# A nanobody against a glyoxalase superfamily protein

Our target was an Actinomycetes protein of the glyoxalase/bleomycin resistance protein/dioxygenase superfamily. The site combined helical surfaces, rich in small and hydrophobic residues, with neighboring strands and glycine-containing loops.

Target sequence: MTDDHPLVHHVELWMDDLALAEKQWGPVLTALGCEPFQKWENGRSWRAGGSYVVIEQSPALRPGGHDRMRAGINHLALRAPALARDSALRSIALSVGWQERIDTGQALHLVDGQGFELELVYEE

Starting nanobody, 116 residues: QLQLVESGGGLVQAGGSLRLSCTASGSVGSMGWFRQGPGKEREFVAYILIVLDSTYYADSVKGRFTISRDNAKNTLYLQMNSLKSEDTAVYYCAARRLGIVEPLVWGKGTRVTVSS

Co-folded model of the target and the binder:
């Protein structure tokens, strides 16, 4: 059992369509080593190493969708040791509807079906 | 320490079938198969996310290979049908635990040779 104390406790992303988000984010986060953590009517989360990612279709959500080019979050970067380099993570992501924006050799940049970008940083 | 032991490799004629096995020594959250052919880089073959019970395949093996798992035996299988000479490679089992971000754990590999 390994514990750590990461700077980021959790990140919460609000999305228009929870079912789509779970379909796309769940497999990618699970492939990275996260386990399902919280589940409630409007949200899901996944945890690894003391940090977790929350996805929520909040009742307080305003219309308009996410626009990564507006002030706010442009993307989220997560560690991707080995798996992304061996193309399994790319294949999993593409199969559930992510689109590859770019692979820089240092990181894989994916965009989900709702306009959120995930950067998977190659490590080890 | 998580350890992975592959078996089932061998020599088979093109068009034939082979089943690979991989047994994990401890709890895993995902497992898969990768392969490295002569003079090539290691490439993804098939992967299972155990909690989701979902499977994923490289395009080159879709429809011919089936990944499956026996949860009671902690054993991963790769059923390879309609084998081609291009499938000749060392096949590696790989796995990852849940709850931690770490590199994949790799087996030592099992050799598959497909003869024409």
């Amino acid at each position: 059992m390994t514990d750590d104390h990461p700077l980021v406790h959790h990140v919460e992303l609000w999305m228009d369509d929870l079912a789509l988000a779970e379909k796309q984010w769940g497999p990618v986060l699970t492939a990275l080593g996260c386990e399902p953590f919280q589940k409630w009517e409007n949200g899901r989360s996944w945890r690894a190493g003391g940090s977790y990612v929350v996805i929520e279709q909040s009742p307080a959500l305003r219309p308009g969708g996410h626009d990564r080019m507006r002030a706010g979050i442009n993307h989220l970067a997560l560690r991707a040791p080995a798996l992304a380099r061996d193309s399994a993570l790319r294949s999993i992501a593409l199969s559930v509807g992510w689109q590859e924006r770019i692979d820089t050799g240092q990181a894989l940049h994916l965009v989900d079906g709702q306009g959120f970008e995930l950067e998977l940083v190659y490590e080890e | 320490q998580l350890q992975l032991v592959e078996s089932g490799g061998g020599l088979v004629q093109a068009g034939g079938s082979l089943r690979l096995s991989c047994t994990a020594s401890g709890s895993v959250g995902s497992m898969g198969w990768f392969r490295q052919g002569p003079g090539k880089e290691r490439e993804f073959v098939a992967y299972i996310l155990i909690v989701l019970d979902s499977t994923y395949y490289a395009d080159s093996v879709k429809g011919r290979f089936t990944i499956s798992r026996d949860n009671a035996k902690n054993t991963l299988y790769l059923q390879m049908n309609s084998l081609k000479s291009e499938d000749t490679a060392v096949y590696y089992c790989a796995a990852r635990r849940l709850g931690i971000v770490e590199p994949l754990v790799w087996g030592k590999g099992t050799r598959v040779t497909v003869s024409s």

Numbering ran sequentially along each chain, with no antibody scheme. All structures and effects on binding were computed, and none was tested at the bench.

At the outset, the binder's F34, F44, L49 and Y56 covered target residues including P27, A88 and I92. Its long loop, from R96 to L104, reached the target around G33 and P81.

## The long loop and the target's P81

We begin with R to E at position 96 and G to E at position 99. This candidate came out far behind in the prediction. The binder's R96 had hydrogen-bonded to the backbone of target A31, L32 and P81, and its G99 to that of G33 and G49. With the glutamates, no reliable pose emerged. Carboxylates are poor partners for backbone carbonyls, though either change could have been responsible.

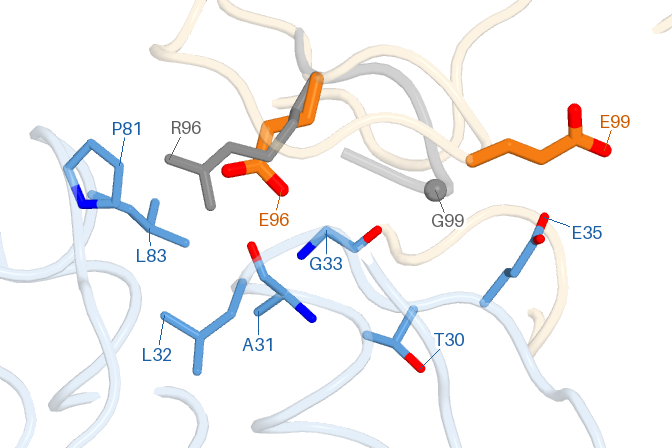
R to E at position 96 and G to E at position 99, overlaid on the earlier pose near target A31 and G33, with old side chains gray, new ones orange and target residues blue. Only one of the repeated predictions is pictured each time, with dashes for its possible hydrogen bonds; only those that persist from model to model count as bonds in the text.

Next came V to Y at position 101, which also fell far behind. Valine had rested against target P81, and the tyrosine version could not be placed confidently. Perhaps the ring was hard to accommodate in this version of the loop.

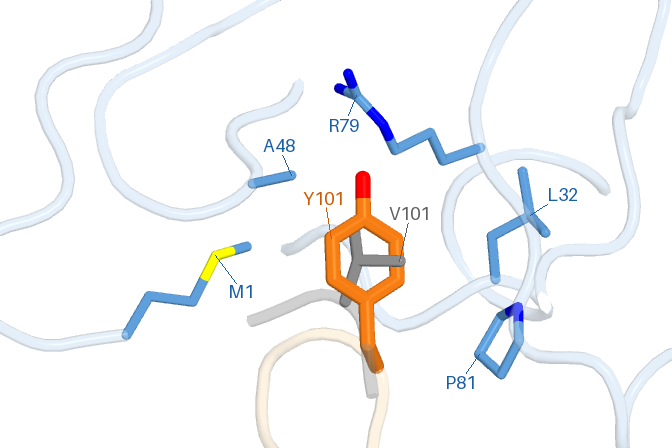
V to Y at position 101, near target L32, A48 and P81.

Pairing R to L at position 96 with E to I at position 102 put the candidate far behind. Its pose was uncertain. The binder's E102 had only grazed target P81, so losing the arginine's hydrogen bonds seemed the likelier cause, but the changes were not separated.

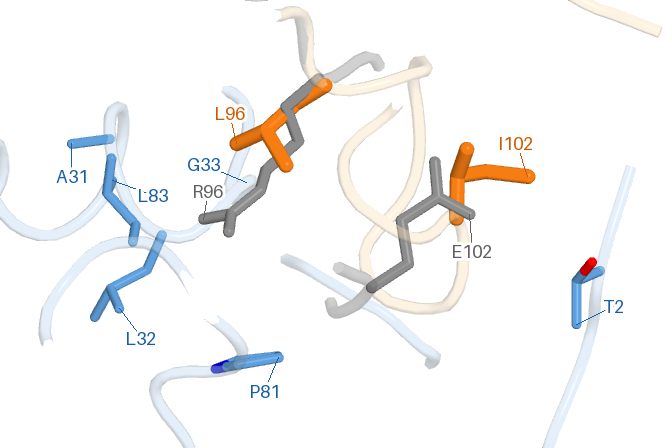
R to L at position 96 and E to I at position 102, overlaid on the earlier pose near target A31 and P81.

With L to H at position 52 and P to I at position 103, the prediction came out behind. Leucine had touched target P27, and histidine added packing and hydrogen bonds with G26 and T30. Position 103, however, traded target P81 for E124. Elsewhere, binder I100 gained a backbone bond while L49 and L98 each lost some packing. Extra hydrogen bonds did not guarantee progress.

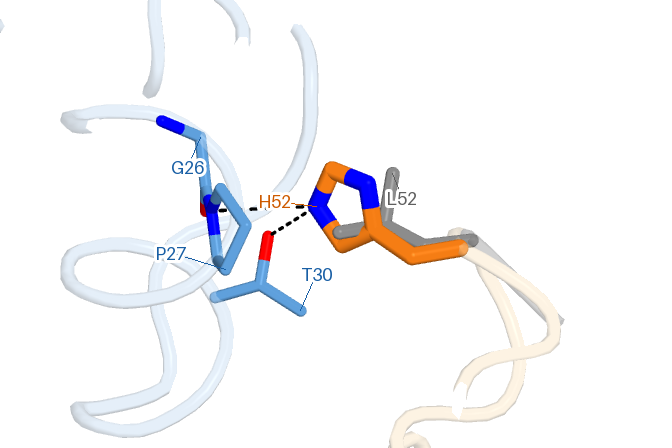
L to H at position 52, beside target G26, P27 and T30.

E to S at position 102 also came out behind. Both residues merely brushed target P81, but binder L98 lost its packing against target G33, as did binder L104 against L83. That suggested an indirect effect on the loop's shape.

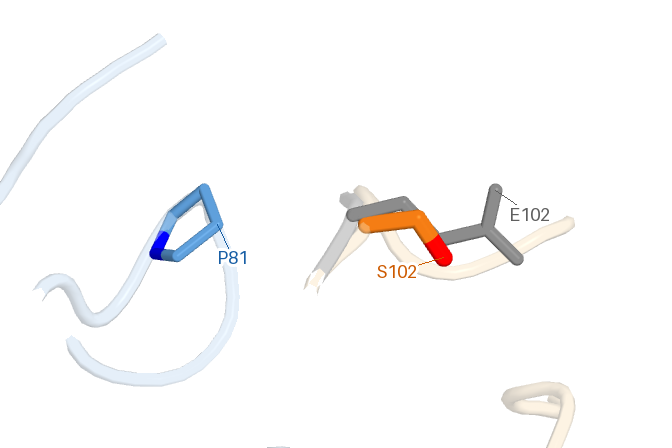
E to S at position 102, beside target P81.

Changing P to W at position 103 left the candidate far behind. Proline had sat against target P81, whereas tryptophan yielded no dependable pose. Added bulk or lost rigidity might have unsettled the loop. The starting sequence remained the working design.

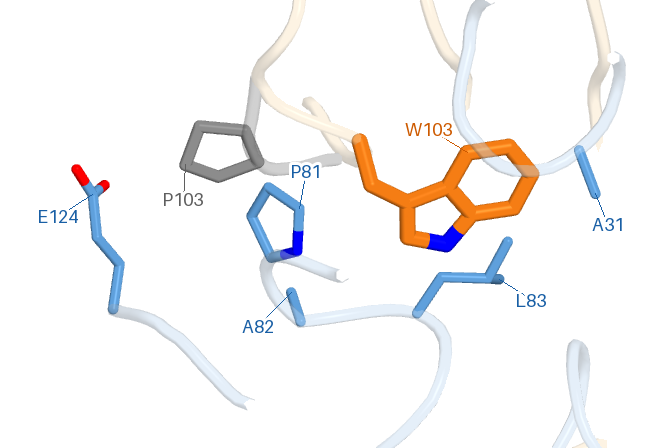
P to W at position 103, overlaid on the earlier pose near target P81 and L83.

## Around the target's P27 and G33

Now consider L to Y at position 52 with I to T at position 100. The pair came out ahead and became the working design. Tyrosine extended leucine's contact with target P27 to G26 and T30 and hydrogen-bonded to W46, as suits a broad ring with a polar tip. Where isoleucine had made only glancing contacts, threonine formed a backbone-to-backbone bond with target G33, although binder L98 stopped packing there. Neither change could claim the gain alone.

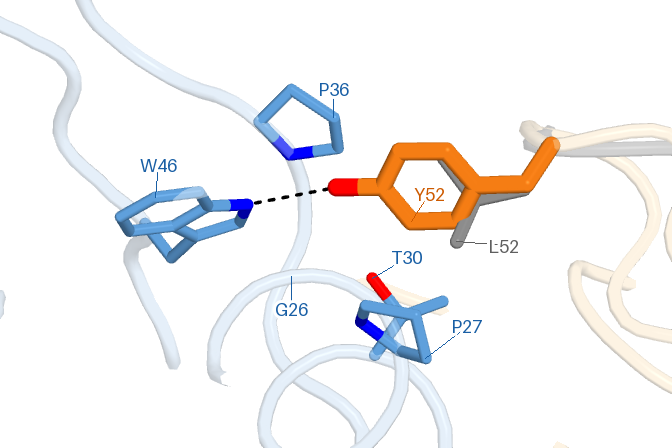
L to Y at position 52, among target G26, P27, T30 and W46.

On this background, V to Y at position 101 finished about level. Valine had been only lightly touching target L32, A48 and P81, and tyrosine settled against L32 and A48. The cost of this change evidently depended on the surrounding sequence. The working design kept valine.

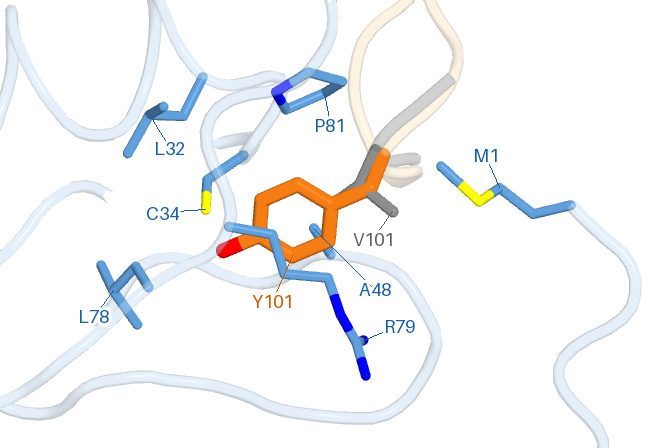
V to Y at position 101, among target L32, A48 and P81.

G to H at position 99 came out behind. Histidine kept the backbone bond to target G49 but lost the one to G33. It packed against and hydrogen-bonded to target E35, which binder L98 ceased to pack against. Glycine's flexibility may have let the backbone reach both target loops.

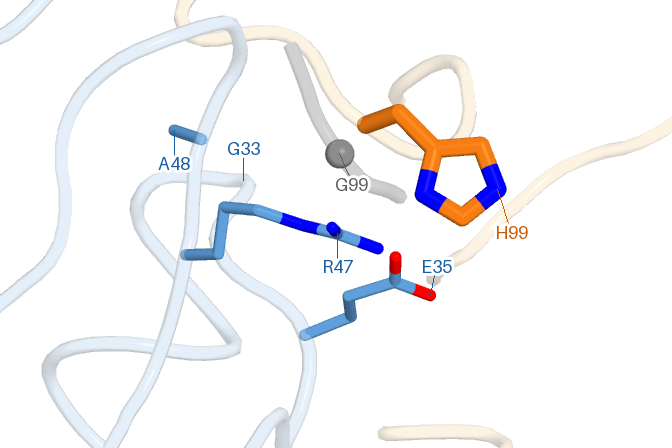
G to H at position 99, near target G33 and E35.

The candidate carrying Y to H at position 52 and R to Y at position 96 landed far behind. The old residues had hydrogen-bonded to target W46 and the A31 backbone, respectively. Without a trustworthy pose, the new contacts could not be read.

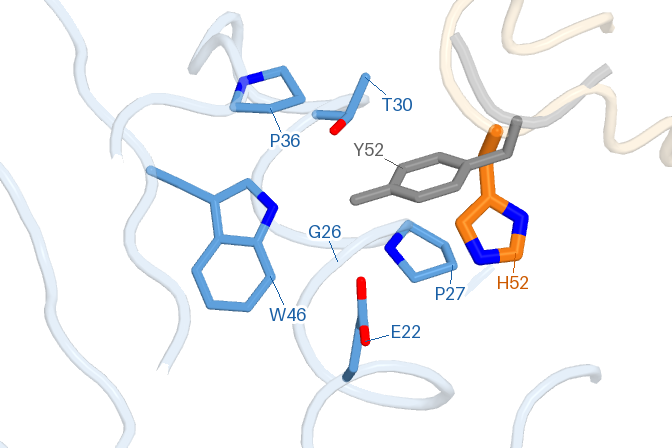
Y to H at position 52, overlaid on the earlier pose near target P27 and W46.

## The helix at the target's I92

Across the interface, Y to I at position 56 came out far behind in the prediction. Tyrosine had lain against target I92 and S95, while isoleucine touched S91 and I92. Binder P103 gained packing on target P81, but that did not compensate. The ring's reach along the helix apparently mattered more than hydrophobicity alone.

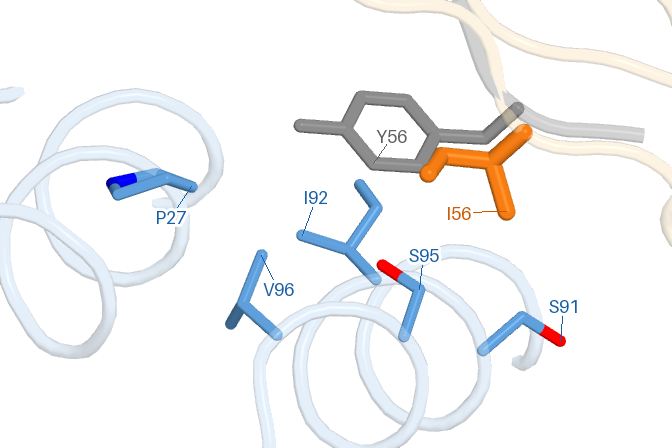
Y to I at position 56, beside target S91, I92 and S95.

## The long loop, from the target's E35 to L83

T to E at position 100 left the prediction essentially unchanged. Both residues bonded to target G33 through the backbone, which probably explained the tolerance for a different side chain. Threonine stayed.

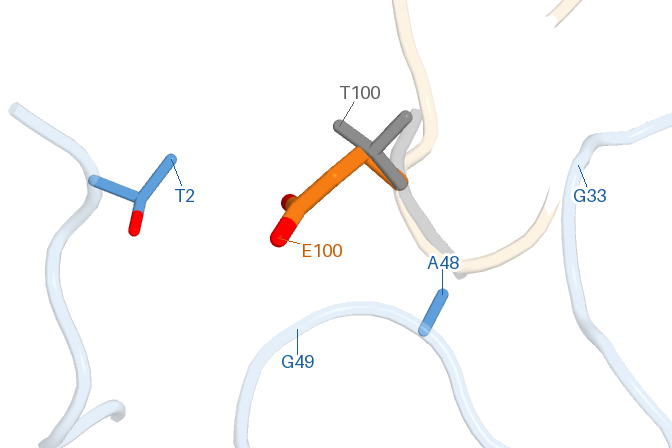
T to E at position 100, near target G33, A48 and G49.

Combining L to F at position 98 with L to D at position 104 put the candidate behind. The positions still touched target E35 and L83, respectively. Binder Y47 gained contact with target I92, but binder R96 lost its bond to A31. Either a ring beside an acid or a charge against a leucine could have been unfavorable.

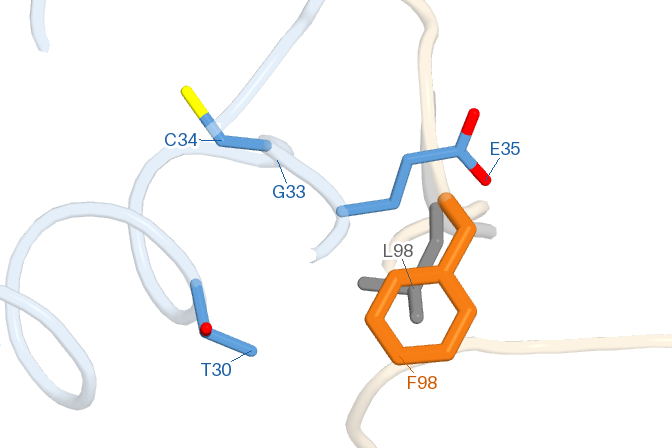
L to F at position 98, beside target G33, C34 and E35.

L to S at position 98 came out ahead, and serine joined the working design. Leucine had pressed against target E35, whereas serine only skimmed G33, C34 and E35. Here less contact did better, perhaps because a small polar residue left the glutamate freer to interact with water.

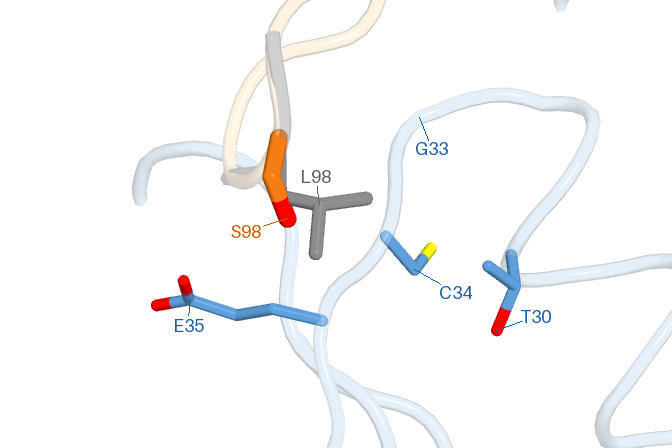
L to S at position 98, beside target G33, C34 and E35.

Then S to T at position 54, together with S to L at position 98, fell behind. Position 54 had no consistent target contact either way. Leucine returned to target E35, and binder V51 picked up target T30. Given the preceding result, leucine was the likelier cause.

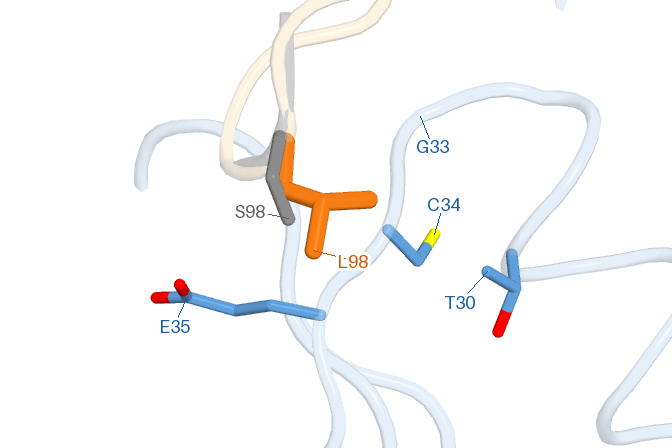
S to L at position 98, near target T30 and E35.

S to Y at position 98 likewise came out behind. Tyrosine replaced serine's light touch with packing on target E35, and binder W106 gained contact with target L83. Bulk beside the glutamate again seemed unhelpful.

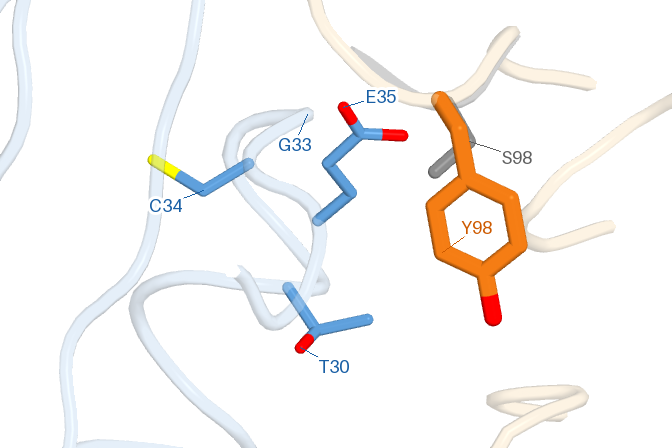
S to Y at position 98, beside target C34 and E35.

For P to S at position 103, the prediction was roughly a tie. Proline's packing on target P81 gave way to faint contact with P81 and A82, so that packing appeared dispensable when the replacement was small. Proline was retained.

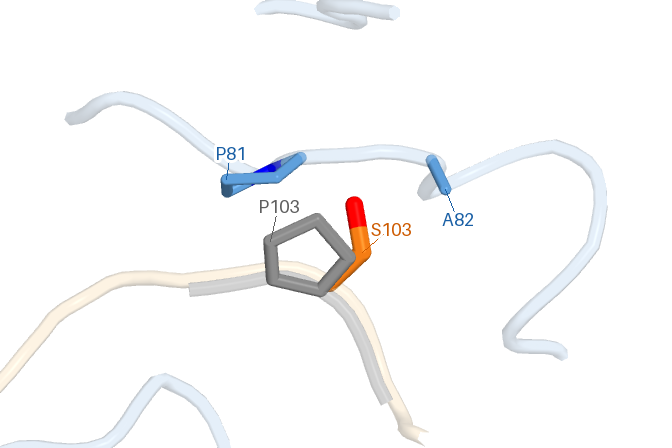
P to S at position 103, beside target P81 and A82.

S to Y at position 98 with T to S at position 100 came out far behind. Tyrosine leaned on target E35 and P36, and serine preserved the backbone bond to G33. But binder G99 lost its bond to target G49, and binder V101 its packing on P81. Tyrosine alone had cost less, suggesting that threonine helped support the loop in this setting.

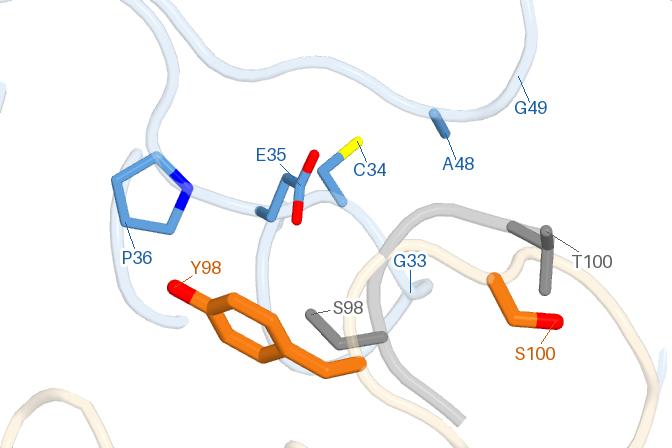
S to Y at position 98 and T to S at position 100, near target G33, E35 and G49.

With V to N at position 51 and S to Q at position 98, the candidate dropped far behind. Asparagine scarcely reached target P36, where valine had packed, and glutamine lay against E35. Lost hydrophobic contact and renewed bulk might both have contributed.

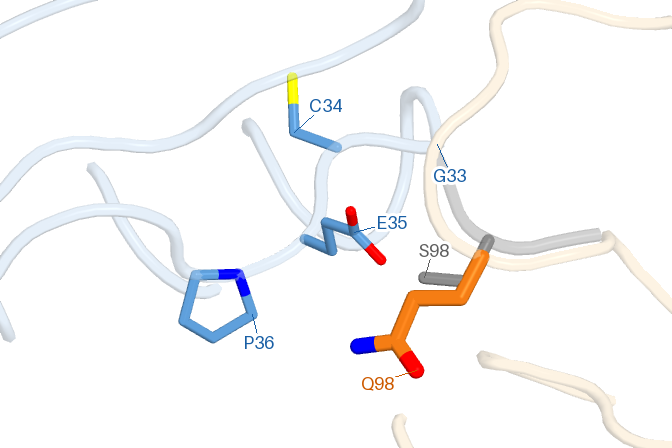
S to Q at position 98, near target E35 and P36.

## The whole interface

The best design carried L to Y at position 52, L to S at position 98 and I to T at position 100. It came out far ahead of the start in the prediction, with a confidently modeled interface.

Final sequence: QLQLVESGGGLVQAGGSLRLSCTASGSVGSMGWFRQGPGKEREFVAYILIVYDSTYYADSVKGRFTISRDNAKNTLYLQMNSLKSEDTAVYYCAARRSGTVEPLVWGKGTRVTVSS

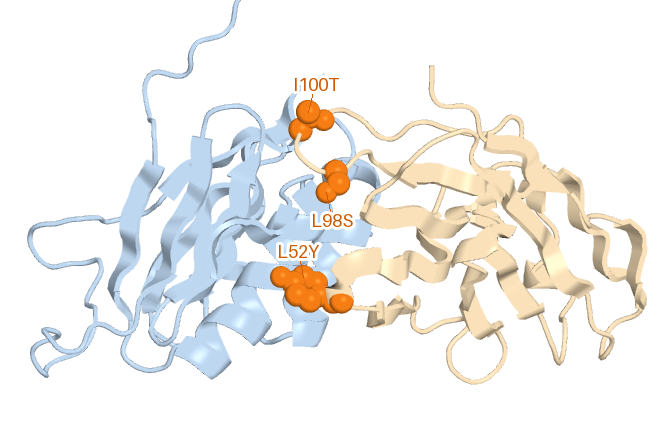
The final complex, with the target pale blue, the binder pale orange and changed side chains as orange spheres.

So what did this target want? Against its helices, the predictions favored tyrosines at binder positions 52 and 56, the first reaching target W46 and the second spanning I92 and S95. The binder's F34, F44, Y47 and L49 supplied further packing, and its R42 formed a salt bridge with target D86, though none of these was varied. Hydrophobic V51 covered target P36.

In the binder's long loop, the predictions favored hydrogen bonds to the target's backbone, from arginine at 96, glycine at 99 and the main chain at 100, where threonine or glutamate served. They preferred a small polar residue at 98, glutamate over serine at 102, and compact proline or serine at 103, with valine the safer choice at 101. They argued against replacing binder R96 or G99, removing the ring at 56, and adding bulk at 98 or 103, even when that bulk made new contacts.